The starting design is a 63-residue minibinder that lays a β-sheet and a short C-terminal helix against RNA pyrophosphohydrolase from Rickettsia conorii.

Target sequence: MSNSSKKHLDLPYRPGVGMMILNANNHIFVGKRIDTKISAWQMPQGGIVPGETPSIAAMREMLEEIGSDKGYIIAESKFWYSYDVPSFLIPKLWNGNFRGQKQRWFLIRFTGNNEDININTSNPEFDQWRWASLDELLSIIIPFKRKLYQAVVKEFESLIQ

Starting design: MLKINYEIDGELVEFEEKQRDEDNIFLFGTTKDGTEWVVILSKDDDGNFDDMSLITVEEFGKY

A model of the two together, with the target as the first chain:
Amino acid sequence: MSNSSKKHLDLPYRPGVGMMILNANNHIFVGKRIDTKISAWQMPQGGIVPGETPSIAAMREMLEEIGSDKGYIIAESKFWYSYDVPSFLIPKLWNGNFRGQKQRWFLIRFTGNNEDININTSNPEFDQWRWASLDELLSIIIPFKRKLYQAVVKEFESLIQ
Amino acid sequence: MLKINYEIDGELVEFEEKQRDEDNIFLFGTTKDGTEWVVILSKDDDGNFDDMSLITVEEFGKY
Repeated sequence: MSNSSKKHLDLPYRPGVGMMILNANNHIFVGKRIDTKISAWQMPQGGIVPGETPSIAAMREMLEEIGSDKGYIIAESKFWYSYDVPSFLIPKLWNGNFRGQKQRWFLIRFTGNNEDININTSNPEFDQWRWASLDELLSIIIPFKRKLYQAVVKEFESLIQ
Repeated sequence: MLKINYEIDGELVEFEEKQRDEDNIFLFGTTKDGTEWVVILSKDDDGNFDDMSLITVEEFGKY
């Protein structure tokens, strides 16, 4: 019997990071997840390990997901961006301990070449990757993340020069 | 309550609506091997719930 049967509003958000990674042409790294049955793209993201700062977590997740840490952080988002998990899913995710996720977002300049990108990591998350223009990003991403991505893009867009 | 049928790897799975909000309808189904799936119908530009995502419950926790 999990405590999630009591009050989901008392549960914390699971902390994580997201990475908006720019190449030299200011296009954004997106990957297609292995386990989806419908093609949809996302920017890399992952959880913060206890004891990590969000910036350390972002660079670790970048290395883990795209196979390269060749880059530098241009900006960290000023706010946590959060979303709630539907209540029926809460007991099924993260041992029922979280009501949703909150994410710090990072704008990252990639300084490597395309040959440095390797999504065939030890625990692969993506089966395809590409650079997407800012104009097309919101149309190609998984639909239920569209509002979150729109907010992240709005915060960072003036810094993309 | 919305129900849809969707084929996963040759298996026709019935998905049943469990929750909806202003932006999304969440439907749940299970394949014979016990894998739990979520269909998410999101609003398109016309305000209709036509933009479909299909993911496992395990993968939902990774988004």

All structures and binding effects described here are computed predictions, not measurements. The binder's Phe26, Phe28, Val38 and Phe60 cover a largely nonpolar patch around target Pro86, Phe88 and Leu89, while its Ile40, Ile55 and Tyr63 gather at target Phe144. Binder Asp9, Asp23, Glu36, Asp51 and Glu59 form salt bridges with target lysines and arginines. Each mutant is built on and compared with the reference, the best design so far.

## Mutant 1

For Val38→Leu with Met52→Thr, the prediction is better binding. On strand 4, Val38 touches only target Leu89, whereas the longer leucine also reaches target Phe88, plausibly burying more nonpolar surface. On strand 5, Thr52 gives up methionine's contact with target Ile38 and just grazes target Pro143. Their separate effects are unknown, and both enter the reference.

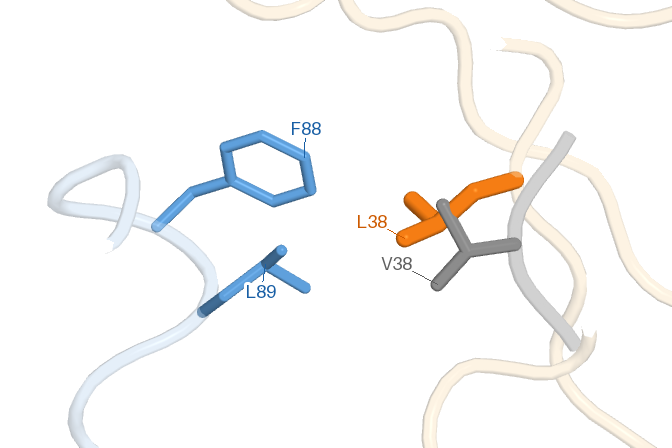
Val38→Leu beside target Phe88 and Leu89, with the old side chain gray, the new one orange and target residues blue. Dashes in these pictures mark polar contacts in a single prediction; a bond that most other predictions lack is treated as absent in the text.

## Mutant 2

With Glu59→Ala and Tyr63→Gln, predicted affinity falls sharply. Alanine removes the helix's salt bridge to target Arg33. The terminal tyrosine lies among target Arg33, Gln42, Ile142, Phe144 and Lys145, but glutamine finds no lasting partner, and the binder shifts. Two anchors seem to be lost at once.

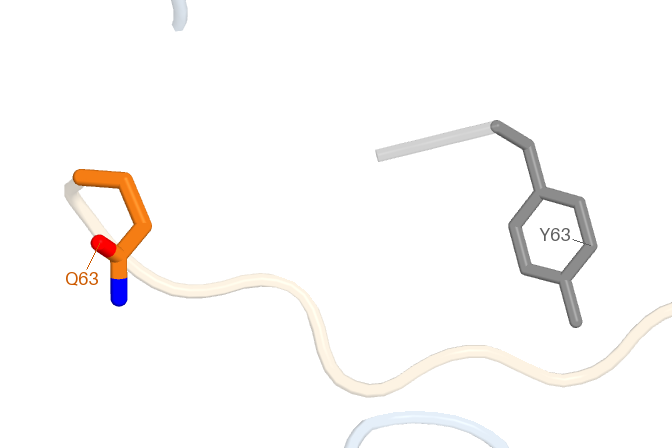
Tyr63→Gln, with the old binder laid onto the new pose and no target residue near enough to draw.

## Mutant 3

Bearing Phe26→Tyr, Ile40→Phe and Ser53→Asp, the binder is expected to bind less strongly. In the sheet, Tyr26 additionally reaches target Phe144, Phe40 adds target Ile142, and position 53 moves from target Ile142 to Pro143. Binder Tyr63 loses target Phe144, so the added bulk may crowd this nonpolar site, which may also suit a carboxylate poorly.

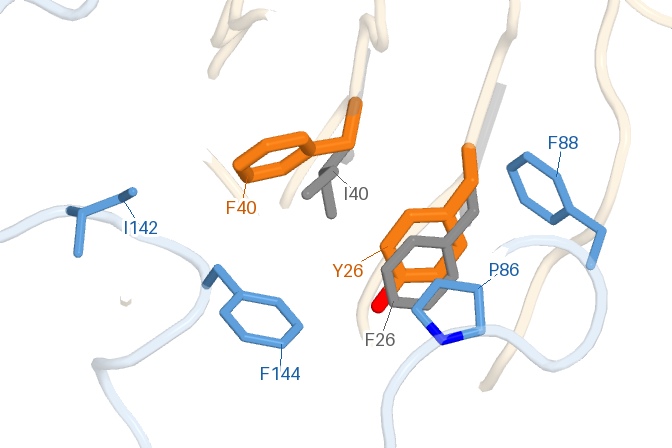
Phe26→Tyr and Ile40→Phe with target Pro86, Phe88, Ile142 and Phe144.

## Mutant 4

Ile55→Met with Phe60→Tyr is a predicted improvement and becomes the reference. On strand 5, Met55 keeps target Phe144 but releases target Ile38. On the helix, Tyr60 retains phenylalanine's contacts with target Val85, Pro86, Leu89, Leu93 and Phe144. Binder Asn24 gains target Phe144, while binder Glu59 loses its salt bridge. These exchanges do not clearly explain the gain.

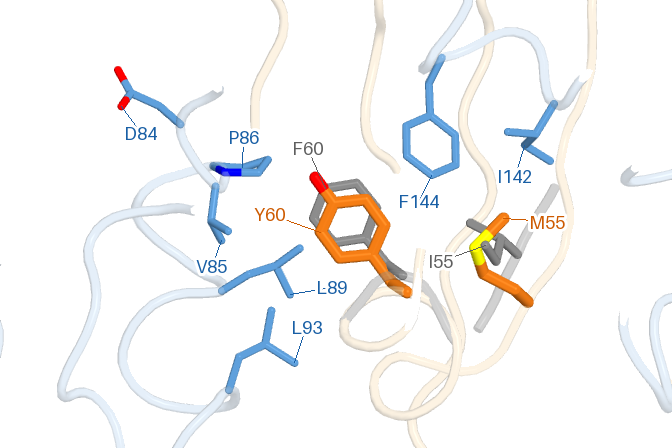
Phe60→Tyr and Ile55→Met with target Val85, Pro86, Leu89, Leu93 and Phe144.

## Mutant 5

Phe26→Leu, Met55→Leu and Tyr60→Ile together give much worse predicted binding. Leu26 keeps the same partners, but Leu55 leaves target Phe144, and Ile60 only brushes target Leu89, Lys92 and Leu93. A short, branched side chain probably cannot fill the space occupied by the ring at position 60.

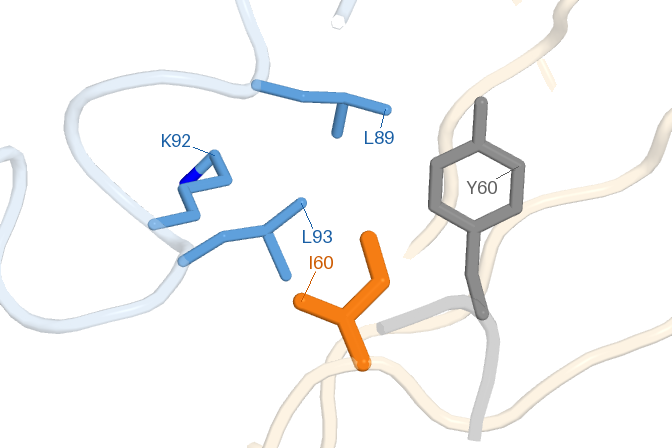
Tyr60→Ile near target Leu89, Lys92 and Leu93, with the old binder laid onto the new pose.

## Mutant 6

With Met55→Phe and Tyr60→Phe, computed affinity decreases. Phe60 meets the same residues as tyrosine, whereas Phe55 trades target Phe144 for Ile142, and binder Leu38 loses target Phe88. A rigid ring may fit position 55 less well than flexible methionine, although the lost hydroxyl could also matter.

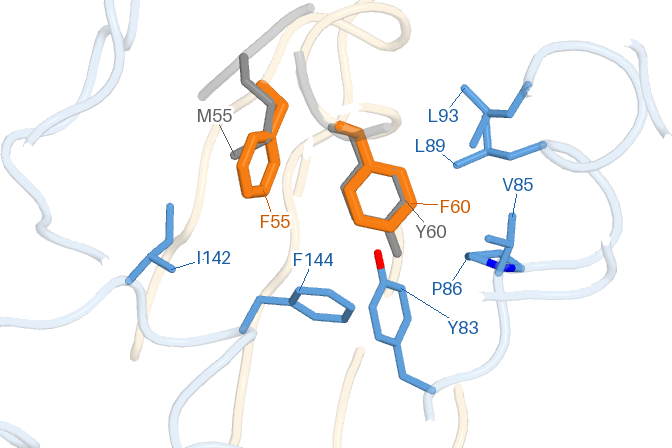
Tyr60→Phe and Met55→Phe with target Val85, Pro86, Leu89, Leu93, Ile142 and Phe144.

## Mutant 7

Carrying Lys18→Met and Ser42→Trp, the binder is predicted to bind far less strongly. Position 18, on strand 2, still rests on target Phe88. On strand 4, Trp42 extends from target Pro143 to Phe144, but binder Asn24, Lys43 and Asp51 lose contacts in that region. The large indole may push its neighbours away.

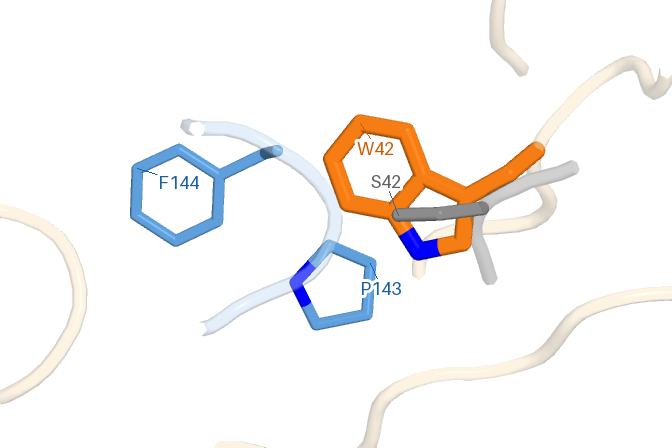
Ser42→Trp against target Pro143 and Phe144.

## Mutant 8

Phe26→Leu with Leu38→Phe is a large predicted regression from the reference. On strand 3, Leu26 holds target Pro86 but loses target Phe88, while Phe38 reaches nothing new. Binder Gln19 also parts from target Ser87 and Phe88. A ring at position 38 apparently cannot substitute for one at 26.

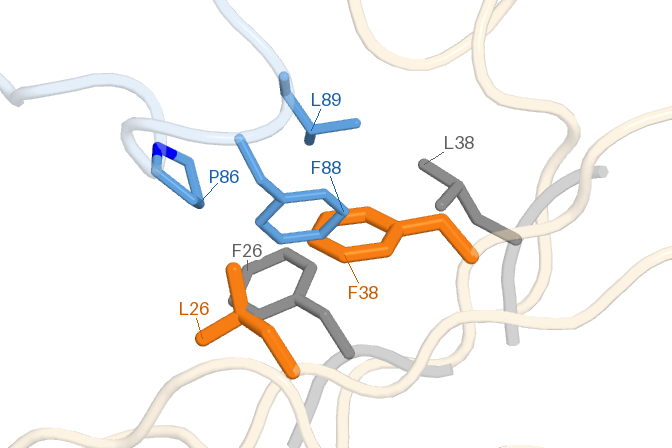
Leu38→Phe and Phe26→Leu with target Pro86, Phe88 and Leu89.

## Mutant 9

For Ile8→Gln, Asp9→Tyr and Phe26→Lys, much worse binding is expected. Position 8 has no stable target contact in either form. In the adjoining loop, Tyr9 replaces the salt bridge to target Lys37 with simple packing, and in the sheet Lys26 loses target Phe88. Both breaking an ion pair and placing charge on a nonpolar patch could be costly.

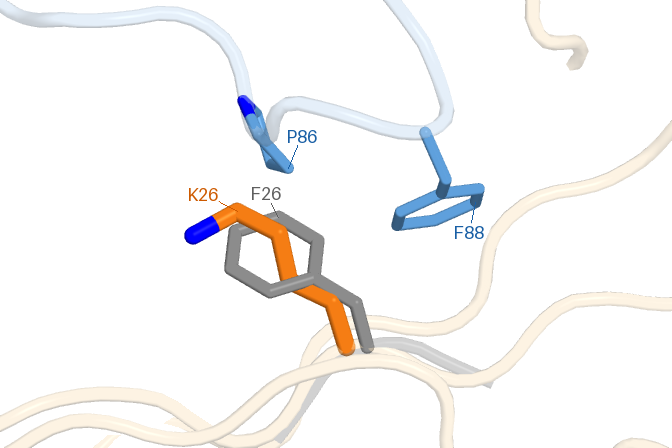
Phe26→Lys beside target Pro86 and Phe88.

## Mutant 10

With Asp50→Asn and Ser53→Ala, both on strand 5, predicted affinity is roughly maintained. Neither residue at 50 steadily engages the target. Ala53 settles on target Phe144, which serine only skims, suggesting that the hydroxyl is dispensable. The reference is unchanged.

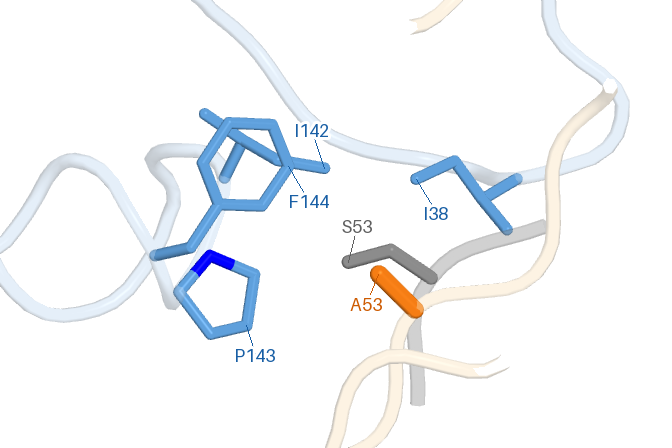
Ser53→Ala among target Ile38, Ile142, Pro143 and Phe144.

## Mutant 11

Bearing Phe26→Arg and Leu38→Phe, the binder is modelled to bind much more weakly. Like lysine, Arg26 keeps target Pro86 and loses target Phe88, and Phe38 again adds no partner. Leucine gives a similar result alongside Phe38, so charge need not be the cause; the missing ring or the bulk at 38 may suffice.

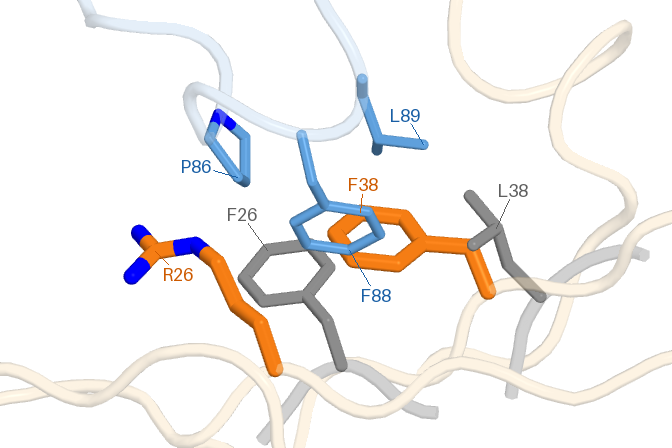
Leu38→Phe and Phe26→Arg with target Pro86, Phe88 and Leu89.

## Mutant 12

Phe26→Val with Met55→Gly is a predicted step back from the reference. Val26 still touches target Pro86 and Phe88, but glycine has no side chain to offer target Phe144, which binder Asn24 also loses. Both replacements probably bury less surface, and glycine may loosen the strand.

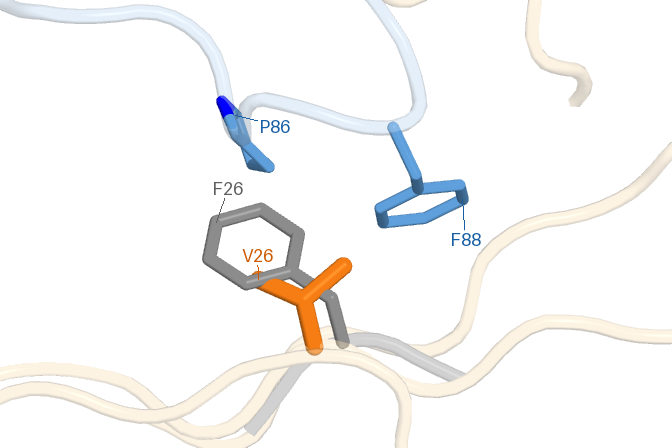
Phe26→Val beside target Pro86 and Phe88.

## Mutant 13

For Ile8→Val, Gln19→His and Tyr63→Gln, essentially no change in binding is predicted, and the reference stands. Position 8 remains outside the interface. On strand 2, His19 keeps target Pro86 and Phe88 but drops the hydrogen bonds to target Ser87. Gln63 packs less widely than tyrosine yet hydrogen-bonds to target Gln42 and Lys145, while binder Glu59 regains its salt bridge to target Arg33. That bridge, impossible in mutant 2, may keep the polar terminus seated.

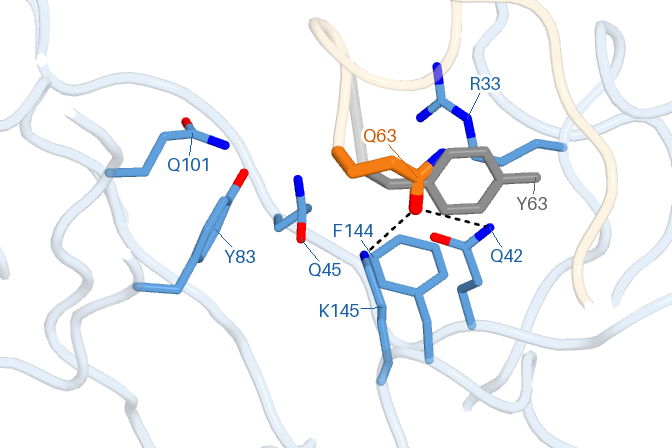
Tyr63→Gln among target Arg33, Gln42, Gln45, Gln101, Phe144 and Lys145.

## Mutant 14

With Gln19→His, Glu59→Ala and Tyr63→Phe, computed affinity increases, and all three enter the reference. His19 again forgoes the bonds to target Ser87. Ala59 rests against target Asp35, which glutamate only grazes, perhaps because the two acids repel. Phe63 preserves tyrosine's contacts and adds target Thr36, and binder Leu54 gains a main-chain hydrogen bond to target Lys37. No single replacement can be credited.

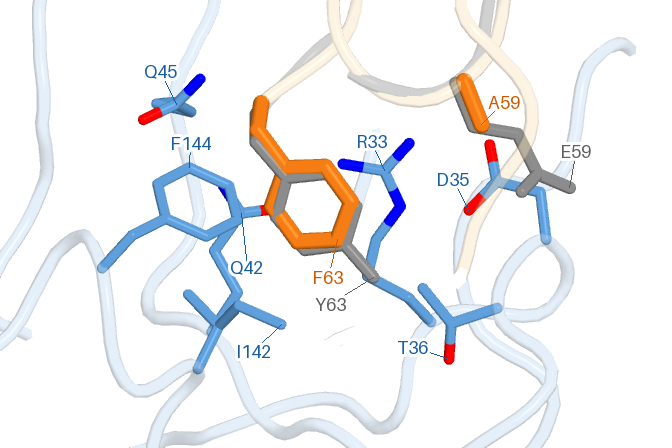
Tyr63→Phe and Glu59→Ala with target Arg33, Asp35, Thr36, Gln42, Ile142 and Phe144.

## Mutant 15

Carrying Glu36→Arg, Asp51→Glu and Met55→Arg, the binder is expected to bind far more weakly. In the reference sheet, Glu36 and Asp51 pair with target Lys92 and Arg146, and Met55 lies on target Thr36 and Phe144. The mutant cannot be placed reliably, so its contacts are unknown. Repulsion at position 36 and buried charge at 55 are plausible causes.

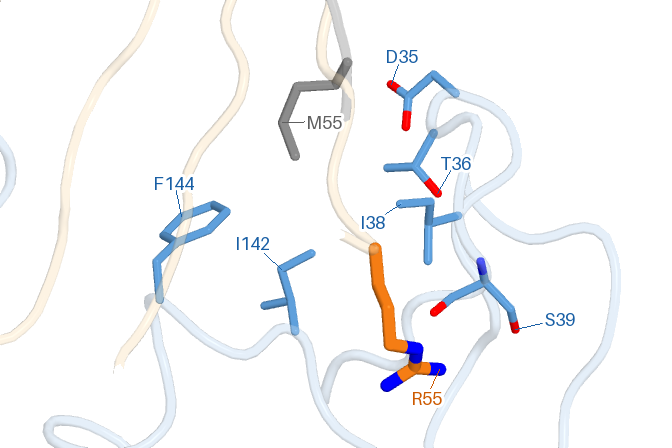
Met55→Arg laid onto the earlier design's pose, near target Asp35, Thr36, Ile38, Ile142 and Phe144.

## Mutant 16

Phe26→Tyr, Met55→Phe and Phe63→Tyr amount to a predicted regression. Tyr26 loses target Leu89, Phe55 exchanges target Thr36 for Ile142, and Tyr63 retains only target Lys145. Since tyrosine sits well at 63 in earlier references, its displacement may reflect competition from the new ring at 55.

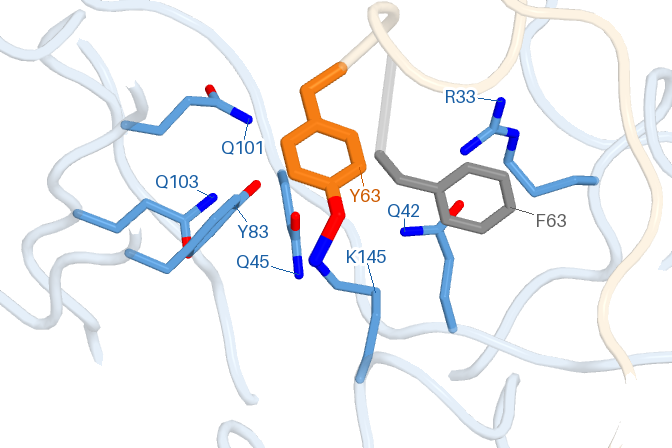
Phe63→Tyr near target Arg33, Gln42, Gln45 and Lys145, with the old binder laid onto the new pose.

## Mutant 17

For Phe26→Trp with Phe63→Gln, the prediction is much worse binding. Trp26 keeps its partners and adds target Phe144, but Gln63 holds none of phenylalanine's contacts, and the binder changes position. This echoes mutant 2, which also combines Gln63 with Ala59, though tryptophan's bulk may contribute.

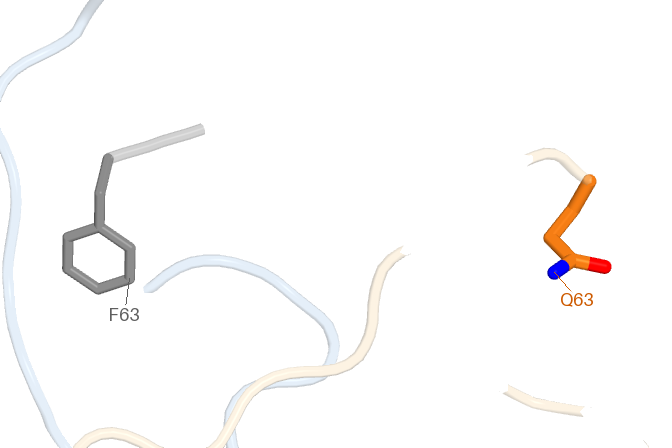
Phe63→Gln, with the old binder laid onto the new pose and no target residue within drawing range.

## Mutant 18

With Phe28→Val and Thr52→Phe, predicted affinity decreases. On strand 3, Phe28 spans target Phe88 and Lys92, whereas valine reaches only the former, and binder Glu36 also stops packing against that lysine. Phe52, like threonine, touches only target Ile38. Reduced cover of the target helix is a plausible cause.

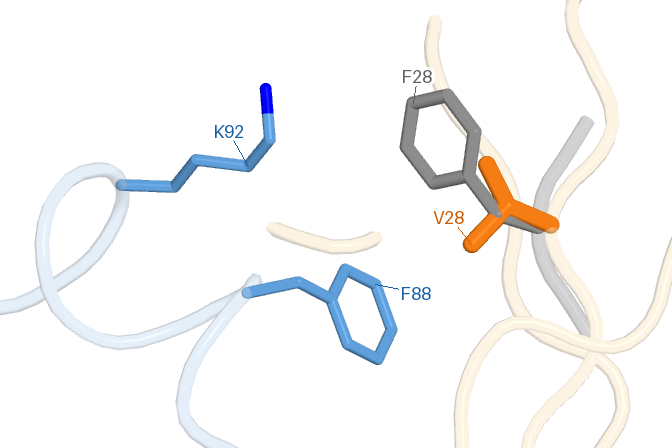
Phe28→Val beside target Phe88 and Lys92.

## The resulting interface

Mutant 14 is the best design overall, carrying Gln19→His, Val38→Leu, Met52→Thr, Ile55→Met, Glu59→Ala, Phe60→Tyr and Tyr63→Phe. It is predicted to bind far better than the starting design, through a confidently modelled interface.

Final sequence: MLKINYEIDGELVEFEEKHRDEDNIFLFGTTKDGTEWLVILSKDDDGNFDDTSLMTVEAYGKF

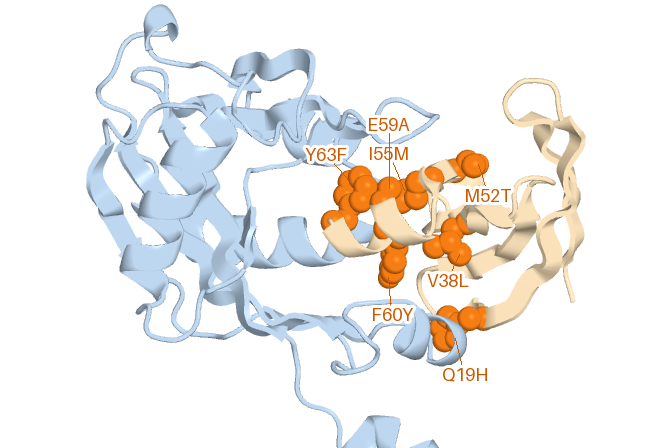
The final complex, with the target pale blue, the binder pale orange and side chains that differ from the start as orange spheres.

Because every mutant combines replacements, preferences at single positions remain inferences. Over target Pro86, Phe88, Leu89 and Lys92, the predictions favor phenylalanine at binder positions 26 and 28, with leucine at 38. They favor an aromatic ring at 60, linking target Leu89 and Leu93 to Phe144, and flexible methionine at 55. At the binder's C-terminus the preferred pairing is Ala59 with Phe63, while glutamine at 63 is tolerated only in a mutant retaining Glu59. Around this nonpolar core, the favored designs keep acids at 9, 23, 36 and 51, opposite target Lys37, Lys147, Lys92 and Arg146.

The combinations to avoid, by these predictions, remove the rings at binder positions 26, 28 or 60, put positive charge at 26, 36 or 55, or add aromatic bulk at 26, 38, 40, 42 or 55. Around target Phe144 especially, the predictions favor side chains that fit without displacing their neighbours.